# A nanobody on the helical face of RaiA

The surface this binder covers is mostly helical, with a nonpolar patch bordered by arginines and acidic residues. It belongs to the ribosome-associated translation inhibitor RaiA from a Gemmatimonadota bacterium, and the binder is a nanobody. Both the structures and every verdict on binding below come from computed models; nothing was measured in the laboratory.

Target, RaiA: MRVQFAARRCSVPDSIRERAEELVGALSRFDGRMSSADVVFEEDKRVQKVEVILHIDGASPVVASAEDGEFRVALDRVVDRAARMLRRARSRASDHKAPSVSSRGDLPE

Starting nanobody: QVQLVETGGGLVQPGGSLRLSCTASGFSGDNTTATWYRQAPGKQRELVAVIIIPIGITNYTDSVRGRFTISRDNTKNMVYLQMNSLKPEDTAVYYCNVDSNKSWGQGTQVTVSS

This is the structural model for those sequences.
Amino acid sequence: MRVQFAARRCSVPDSIRERAEELVGALSRFDGRMSSADVVFEEDKRVQKVEVILHIDGASPVVASAEDGEFRVALDRVVDRAARMLRRARSRASDHKAPSVSSRGDLPE
Amino acid sequence: QVQLVETGGGLVQPGGSLRLSCTASGFSGDNTTATWYRQAPGKQRELVAVIIIPIGITNYTDSVRGRFTISRDNTKNMVYLQMNSLKPEDTAVYYCNVDSNKSWGQGTQVTVSS
């Protein structure tokens, strides 16, 4: 899987980019149809935000974001969220258009 | 270099349990994933379970979900696979792998038979 990075109004240390590549790349093991991912780092004042966009063949992309005072924490949190979203989306794949509740805000701890 | 040693396999009856262990030496990353695979005779190696080690998030192939649990001991750099409610179709050689490592260990044989 190809992982692409962008930074908006910030610079991202190599250690954080390397961590993102490993963690986000591993999300392909949660859905074999995943072809690529975009990771966007943004800093606004003292808030570091990380957004991940996972492109899945034959499905809508999975989009997750998280914020923290540190990129490492925001990155780990967004990967946790994205992994949980992938598991939920896969269990509902056969009935995607049914009127079922999406639990976007129901991520554990 | 990463070296992988799988242990804990054996012969068990259907419904039984086993706990597999994976020891990785030469492991240096703090951003790693661990994965268990299995290979039955005449079949390709298939994914069984994955853990994203820094945050503890897991996933499983559908045939083992609810029966198998992947975990990590952070203090010993060990990865486990707890296998409960074993079925004959779980019979295979089980392999672990860590992150992007291309080398494989010898694996550990699991045989589930009445």

Residues are numbered sequentially along each chain, not by an antibody scheme. On the target, the nonpolar patch includes L23, A26, F30, V79 and A83, while E22, R29, D76, D80 and R84 supply charge around it. In the starting model, CDR2 of the nanobody does most of the covering. V50 lies against R29, I52 against A26, F30 and V79, P54 against L23, I55 against D76, V79 and D80, and I57 against F30 and A83. N59 also touches F30. From CDR1, T35 hydrogen-bonds to R29, and in CDR3 the acidic D99 sits close to the target's E22.

## CDR2 over R29 and the nonpolar patch

The first variant carried N31S/V50M, and its modelled interaction was much weaker than that of the parent sequence. N31, in CDR1, had no steady contact with the target, whereas V50 rested on R29. The model could not place the variant convincingly, so there are no new contacts to compare. Methionine's longer side chain may fit poorly beside R29, but the pair does not isolate that effect. The parent sequence stayed unchanged.

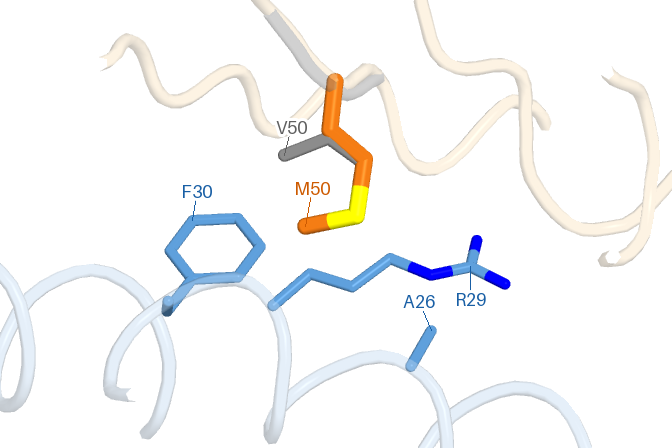
Close-up of V50M laid onto the earlier design's pose, with the old side chain in gray, the new one in orange and target residues A26, R29 and F30 in blue. Throughout, dashed lines are the polar contacts of just the one model drawn; the text follows the consensus of the predictions, so the two can differ.

V50I/I52P, also built on the starting sequence, was a far poorer predicted binder. V50 had covered R29, and I52 had filled in against A26, F30 and V79; neither replacement was given a reliable position. Proline offers less nonpolar surface than isoleucine and stiffens the backbone, which may explain part of the loss. Neither mutation was kept.

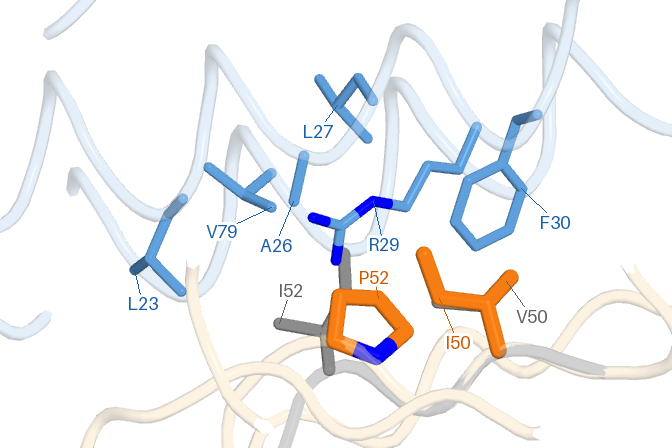
Close-up of V50I and I52P laid onto the earlier design's pose, with target residues L23, A26, L27, R29, F30 and V79.

## The rim of CDR2 and the approach to E22

The next variant combined T58A in CDR2 with D99N in CDR3, and it was computed to be favorable. Position 58 made only light contact with F30 and R87, before and after. At position 99, a negative charge near E22 gave way to a neutral side chain that still grazed it. Relief of that repulsion is a plausible reason for the gain, though T58A came along with it and I55 lost its contact with D76. Both mutations entered the parent sequence.

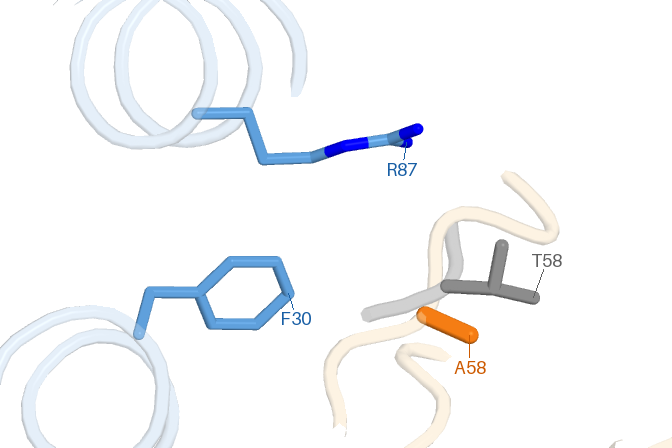
Close-up of T58A, with target residues F30 and R87.

G56N/N101Q was tried on this new parent sequence and was expected to be a stronger binder. Neither position had a steady target contact in either model. Elsewhere, T33 lost its contact with A26 and V50 its contact with F30, so the contacts do not explain the improvement. Both mutations were carried forward.

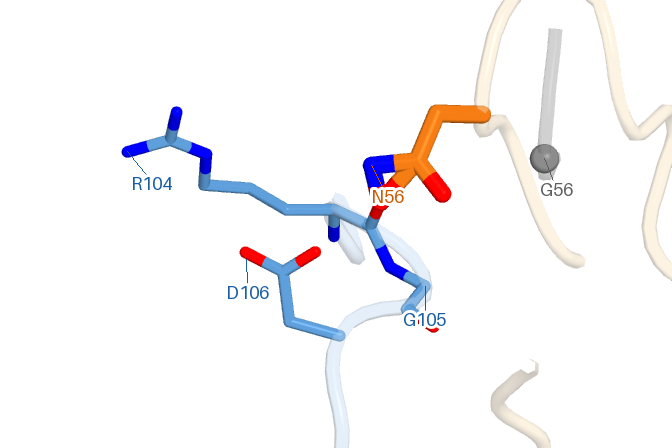
Close-up of G56N, with target residues R104, G105 and D106.

With I55L/S100A, the variant was much less likely to bind, by the model. L55 still covered V79 and D80 and also reached D76. S100 had hydrogen-bonded to E22 through both its backbone and its side chain, while A100 only grazed R29. The whole pose shifted: T33 lost its hydrogen bond to E22 as T32 gained one, and I52 moved off V79, although T33 regained A26 and V50 regained F30. Alanine has no hydroxyl with which to replace serine's side-chain bond, a likely contributor to the loss. The parent sequence was retained.

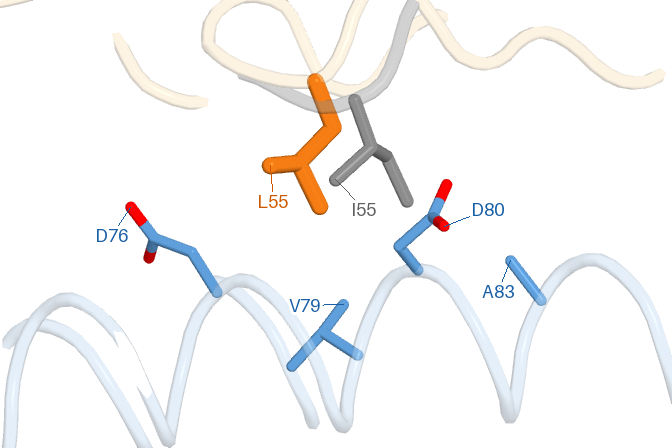
Close-up of I55L, with target residues D76, V79, D80 and A83.

## CDR1 beside the R29 contact

T32A/V50D was computed to be strongly unfavorable. In the parent sequence, T32 lay against R19, E22 and L23, and V50 against R29; the model found no dependable placement for the variant. Aspartate could in principle attract R29, so the result hints that charge is no substitute for valine's nonpolar surface here. T32A may have contributed as well. Neither change was adopted.

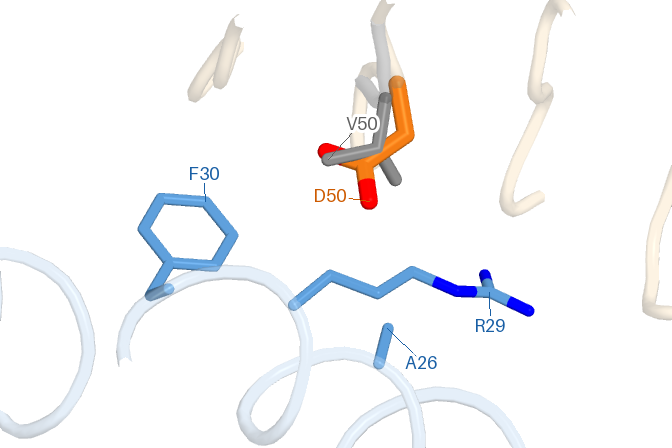
Close-up of V50D laid onto the earlier design's pose, with target residues A26, R29 and F30.

In T35I/S100Y, the modelled interaction again became much weaker. T35 had only a slight contact with R29, while S100 held E22 through backbone and side-chain hydrogen bonds. No trustworthy pose showed what the new residues would do. Tyrosine is far bulkier than serine and may crowd the E22 contact, but its effect cannot be separated from that of T35I. The parent sequence stood.

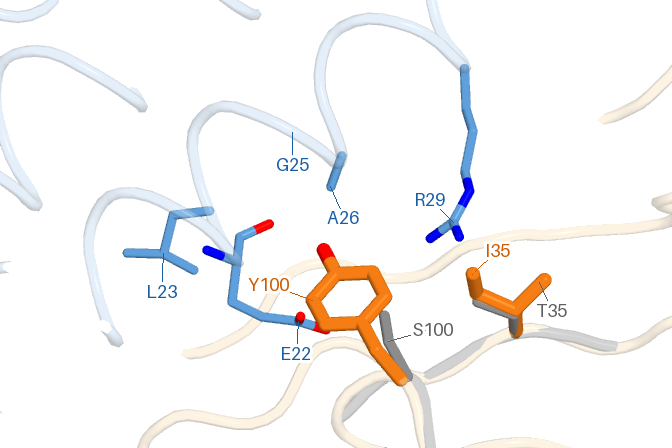
Close-up of T35I and S100Y laid onto the earlier design's pose, with target residues E22, L23, G25, A26 and R29.

T35Y/A58F put aromatic rings at two lightly touching positions and was a far poorer predicted binder. T35 had brushed R29, and A58 had brushed F30 and R87. The variant's pose was too uncertain to read. Both mutations add considerable bulk, so crowding is a reasonable suspicion, with no way to say which ring mattered more. Neither was retained.

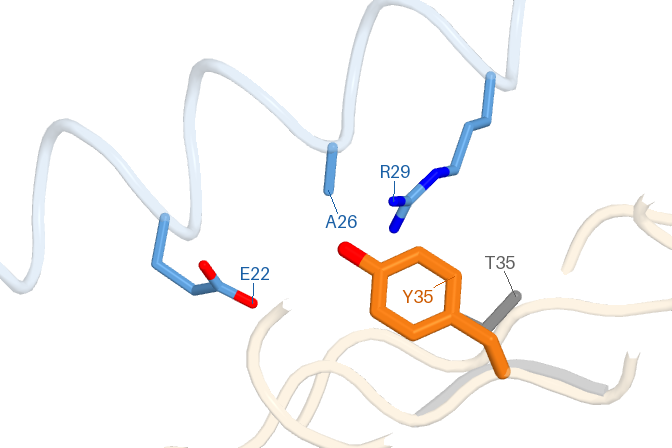
Close-up of T35Y laid onto the earlier design's pose, with target residues E22, A26 and R29.

## The central CDR2 side chains

V50L/I55L exchanged two branched nonpolar residues for leucine, and the variant was expected to be a much weaker binder. V50 had covered R29, and I55 had covered V79 and D80, but the model did not settle on a pose for the replacements. Since leucine is also nonpolar, the difference may lie in side-chain shape, at one position or both. The parent sequence did not change.

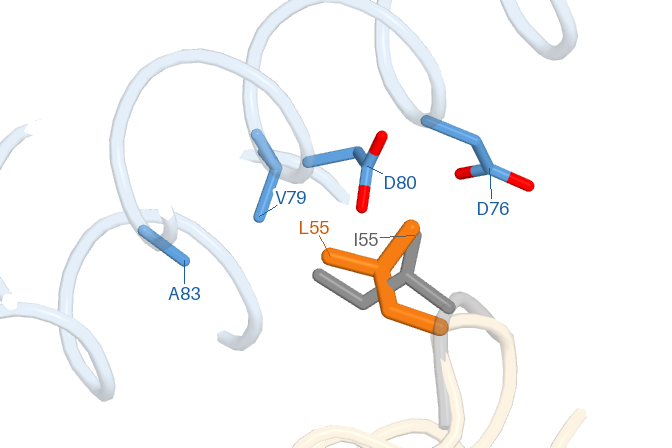
Close-up of I55L laid onto the earlier design's pose, with target residues D76, V79, D80 and A83.

V50R/N59E was much less likely to bind, by the model. V50 had rested on R29, while the side chain of N59 hydrogen-bonded to the backbone of R29 and touched F30. Neither new residue could be positioned with confidence. An arginine at position 50 would bring a second positive charge toward R29, a probable source of repulsion, though N59E may also have done harm. Both mutations were dropped.

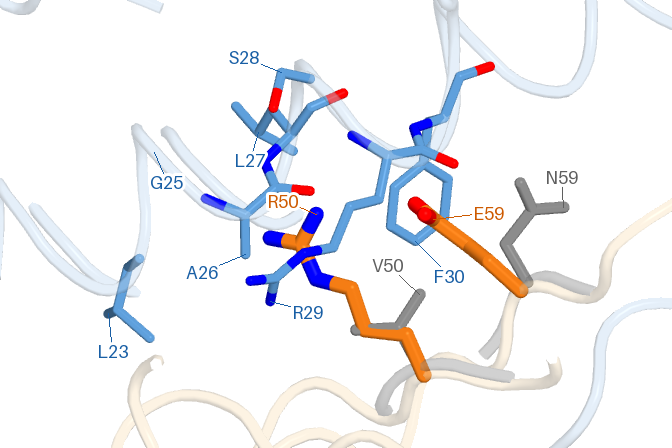
Close-up of V50R and N59E laid onto the earlier design's pose, with target residues L23, G25, A26, L27, S28, R29 and F30.

I52K/S100K placed lysine in both CDR2 and CDR3, and it was computed to be strongly unfavorable. I52 had been in contact with A26, F30 and V79, and S100 had hydrogen-bonded to E22 through backbone and side chain. The model offered no reliable view of either lysine. A positive charge is poorly suited to the nonpolar surroundings of position 52, which may account for some of the loss. The parent sequence was kept.

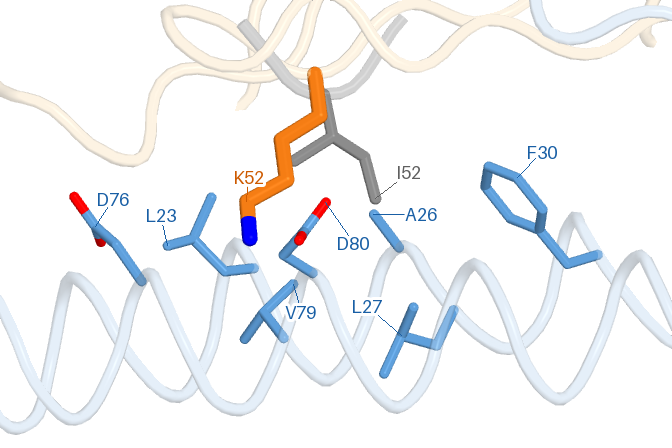
Close-up of I52K laid onto the earlier design's pose, with target residues L23, A26, L27, F30, D76, V79 and D80.

## CDR1 over R19 and E22

T32L/A34G changed two CDR1 residues, and the modelled interaction became much stronger. T32 had touched R19, E22 and L23; L32 kept R19 and E22 but not L23. Position 34 had no steady target contact either way, and D30 lost a salt bridge with R72. Leucine's larger nonpolar surface may help, but the listed contacts do not account for so large a gain, and A34G could have played a part. Both mutations joined the parent sequence.

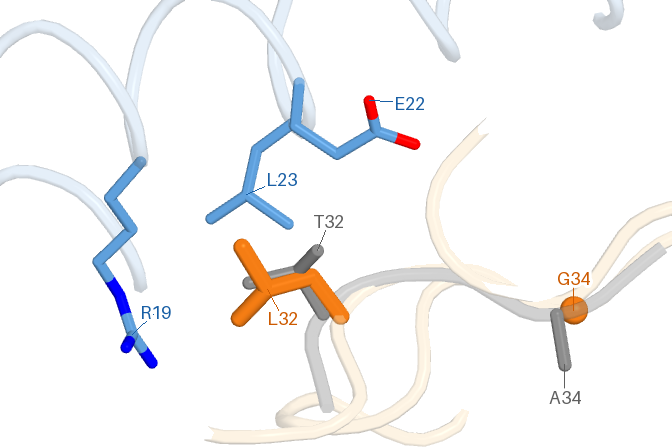
Close-up of T32L and A34G, with target residues R19, E22 and L23.

Built on that parent sequence, I55L/N99K was a poorer predicted binder, a plain loss rather than a large one. L55 kept the contacts of I55 with D76, V79 and D80, and K99 settled against E22, which N99 had only grazed. A58 gained a backbone hydrogen bond to R87. Against this, D30 lost its salt bridge with R19, and I52 lost A26 and V79. Those losses may outweigh the closer approach of lysine to E22. The parent sequence was not altered.

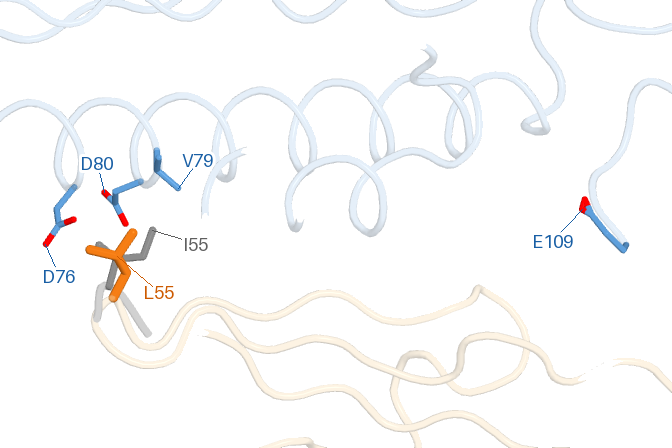
Close-up of I55L, with target residues D76, V79, D80 and E109.

L32D/N56Y was expected to be a far weaker binder. L32 had covered R19 and E22; D32 instead formed a salt bridge with R19 and touched L23. N56 had lightly met R104, but Y56 found no steady partner. The pose shifted, and T35 came away from R29. The new salt bridge evidently did not compensate, perhaps because aspartate gives up leucine's nonpolar surface. Neither mutation was taken forward.

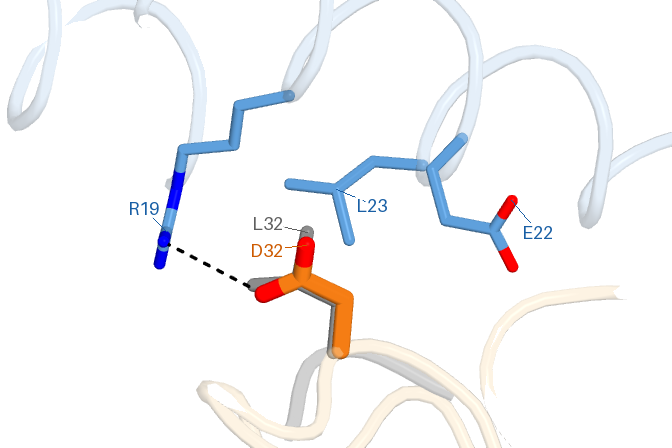
Close-up of L32D, with target residues R19, E22 and L23.

## Between R29, D80 and E22

V50W/I57W introduced two tryptophans into CDR2, and the variant was much less likely to bind, by the model. V50 had covered R29 and F30, and I57 had covered F30, D80, A83 and R84. No believable arrangement emerged for the replacements. Both are much larger than the residues they replaced, so crowding is the simplest inference, without showing which position suffered. The parent sequence remained in place.

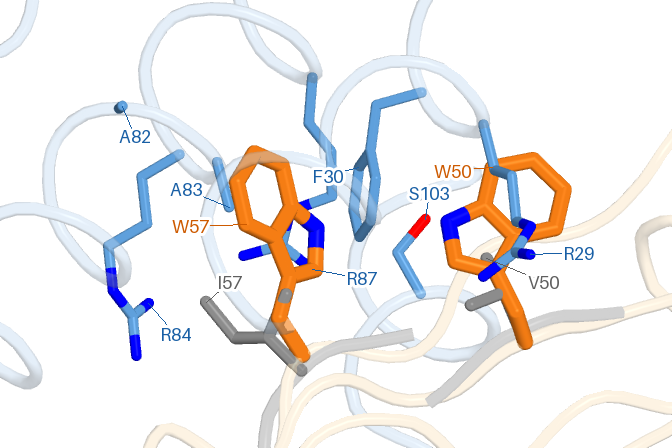
Close-up of V50W and I57W laid onto the earlier design's pose, with target residues R29, F30, A82, A83, R84, R87 and S103.

T35Y/S100K was computed to be strongly unfavorable. T35 had rested on R29, and S100 had bonded to E22 through backbone and side chain; the variant's own contacts could not be resolved. Each mutation had already appeared with a different partner in a much weaker variant. Both replace a small side chain with a much larger one, which may disturb this close contact. Neither was accepted.

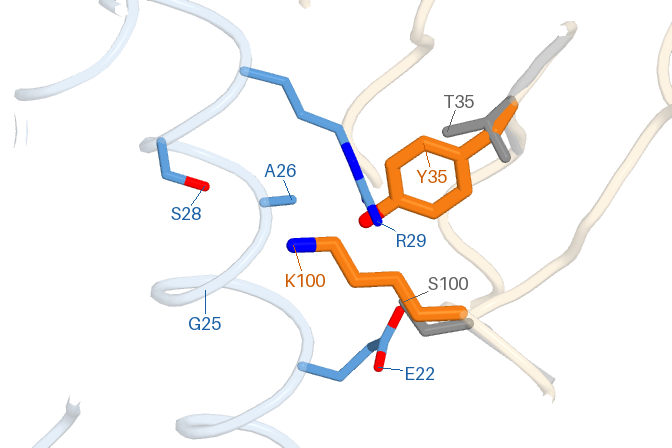
Close-up of T35Y and S100K laid onto the earlier design's pose, with target residues E22, G25, A26, S28 and R29.

In L32S/S100E, the modelled interaction became much weaker despite new polar contacts. S32 hydrogen-bonded to E22 in place of L32's contacts with R19 and E22, and E100 formed a salt bridge with R29 in place of serine's bonds to E22. A58 gained a backbone hydrogen bond to R87. However, the pose shifted, T33 lost its hydrogen bond and contact with E22, and T35 lost R29. A glutamate introduced near E22 may have pushed the loop away. The parent sequence was preserved.

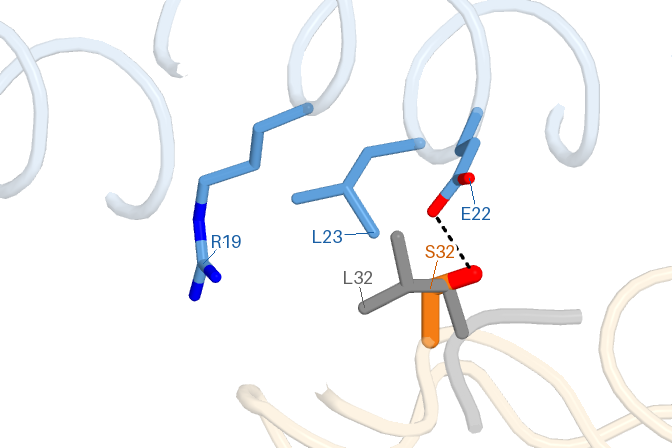
Close-up of L32S, with target residues R19, E22 and L23.

I57D/N99Y was a far poorer predicted binder. I57 had covered F30, D80, A83 and R84; D57 made a salt bridge with R87 but sat close to the like-charged D80. Y99, like N99, only grazed E22. The pose moved, and D30 lost its salt bridge with R19. Repulsion from D80 is a likely part of the explanation, with N99Y not excluded. Neither mutation was carried forward.

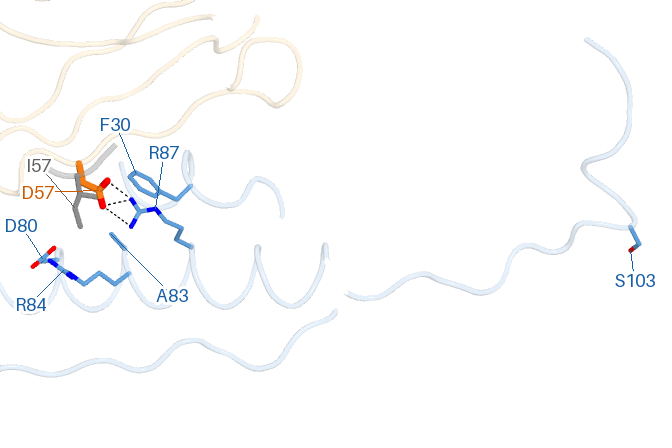
Close-up of I57D, with target residues F30, D80, A83, R84, R87 and S103.

## The complete interface

The best design overall was the variant that introduced T32L/A34G, which also carries T58A, D99N, G56N and N101Q. It is predicted to bind far more strongly than the starting nanobody.

Final nanobody: QVQLVETGGGLVQPGGSLRLSCTASGFSGDNLTGTWYRQAPGKQRELVAVIIIPINIANYTDSVRGRFTISRDNTKNMVYLQMNSLKPEDTAVYYCNVNSQKSWGQGTQVTVSS

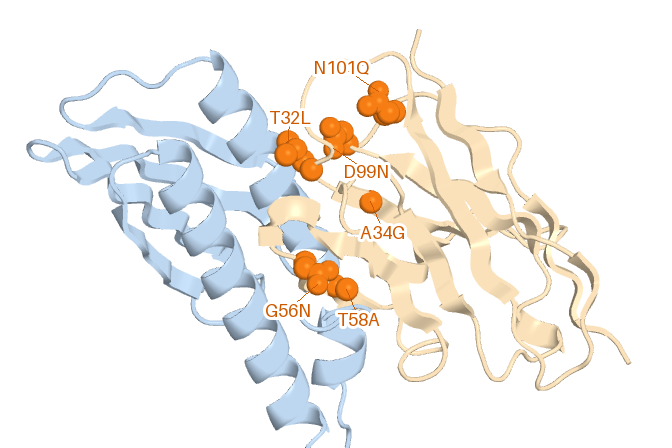
The whole final complex, with the target in pale blue, the binder in pale orange and the side chains that differ from the start as orange spheres.

## What this surface wants from a binder

The predictions favor a nonpolar CDR2 core. V50 serves R29 and F30, I52 serves A26, F30 and V79, and I57 serves F30, D80, A83 and R84. Every replacement tried at these positions, whether larger, charged or proline, came in a much weaker variant. I55, over D76, V79 and D80, also looks worth keeping: leucine there appeared only in weaker variants, even when its contacts survived. None of these mutations was tested alone, so each position's share remains uncertain.

At position 32, beside R19 and E22, the predictions favor leucine. It arrived with the largest gain, while alanine, aspartate and serine all came in much weaker variants. T35 is best left small and polar next to R29, since isoleucine and tyrosine fared badly in their pairs.

Near E22, S100 appears valuable for its backbone and side-chain hydrogen bonds; alanine, tyrosine, lysine and glutamate all accompanied large losses. A neutral asparagine at position 99 seems preferable to aspartate, and neither lysine nor tyrosine came with an improvement. N59, which hydrogen-bonds to the backbone of R29, is also a sensible residue to keep, though only glutamate was tried there.

The general cautions are to avoid adding negative charge near E22 or D80, positive charge near R29, and large aromatic side chains where small ones already fit. A new salt bridge is not enough if the surrounding contacts are lost. The gains that came with changes at positions 34, 56 and 101 have no clear explanation in the contacts, so they offer no firm rule.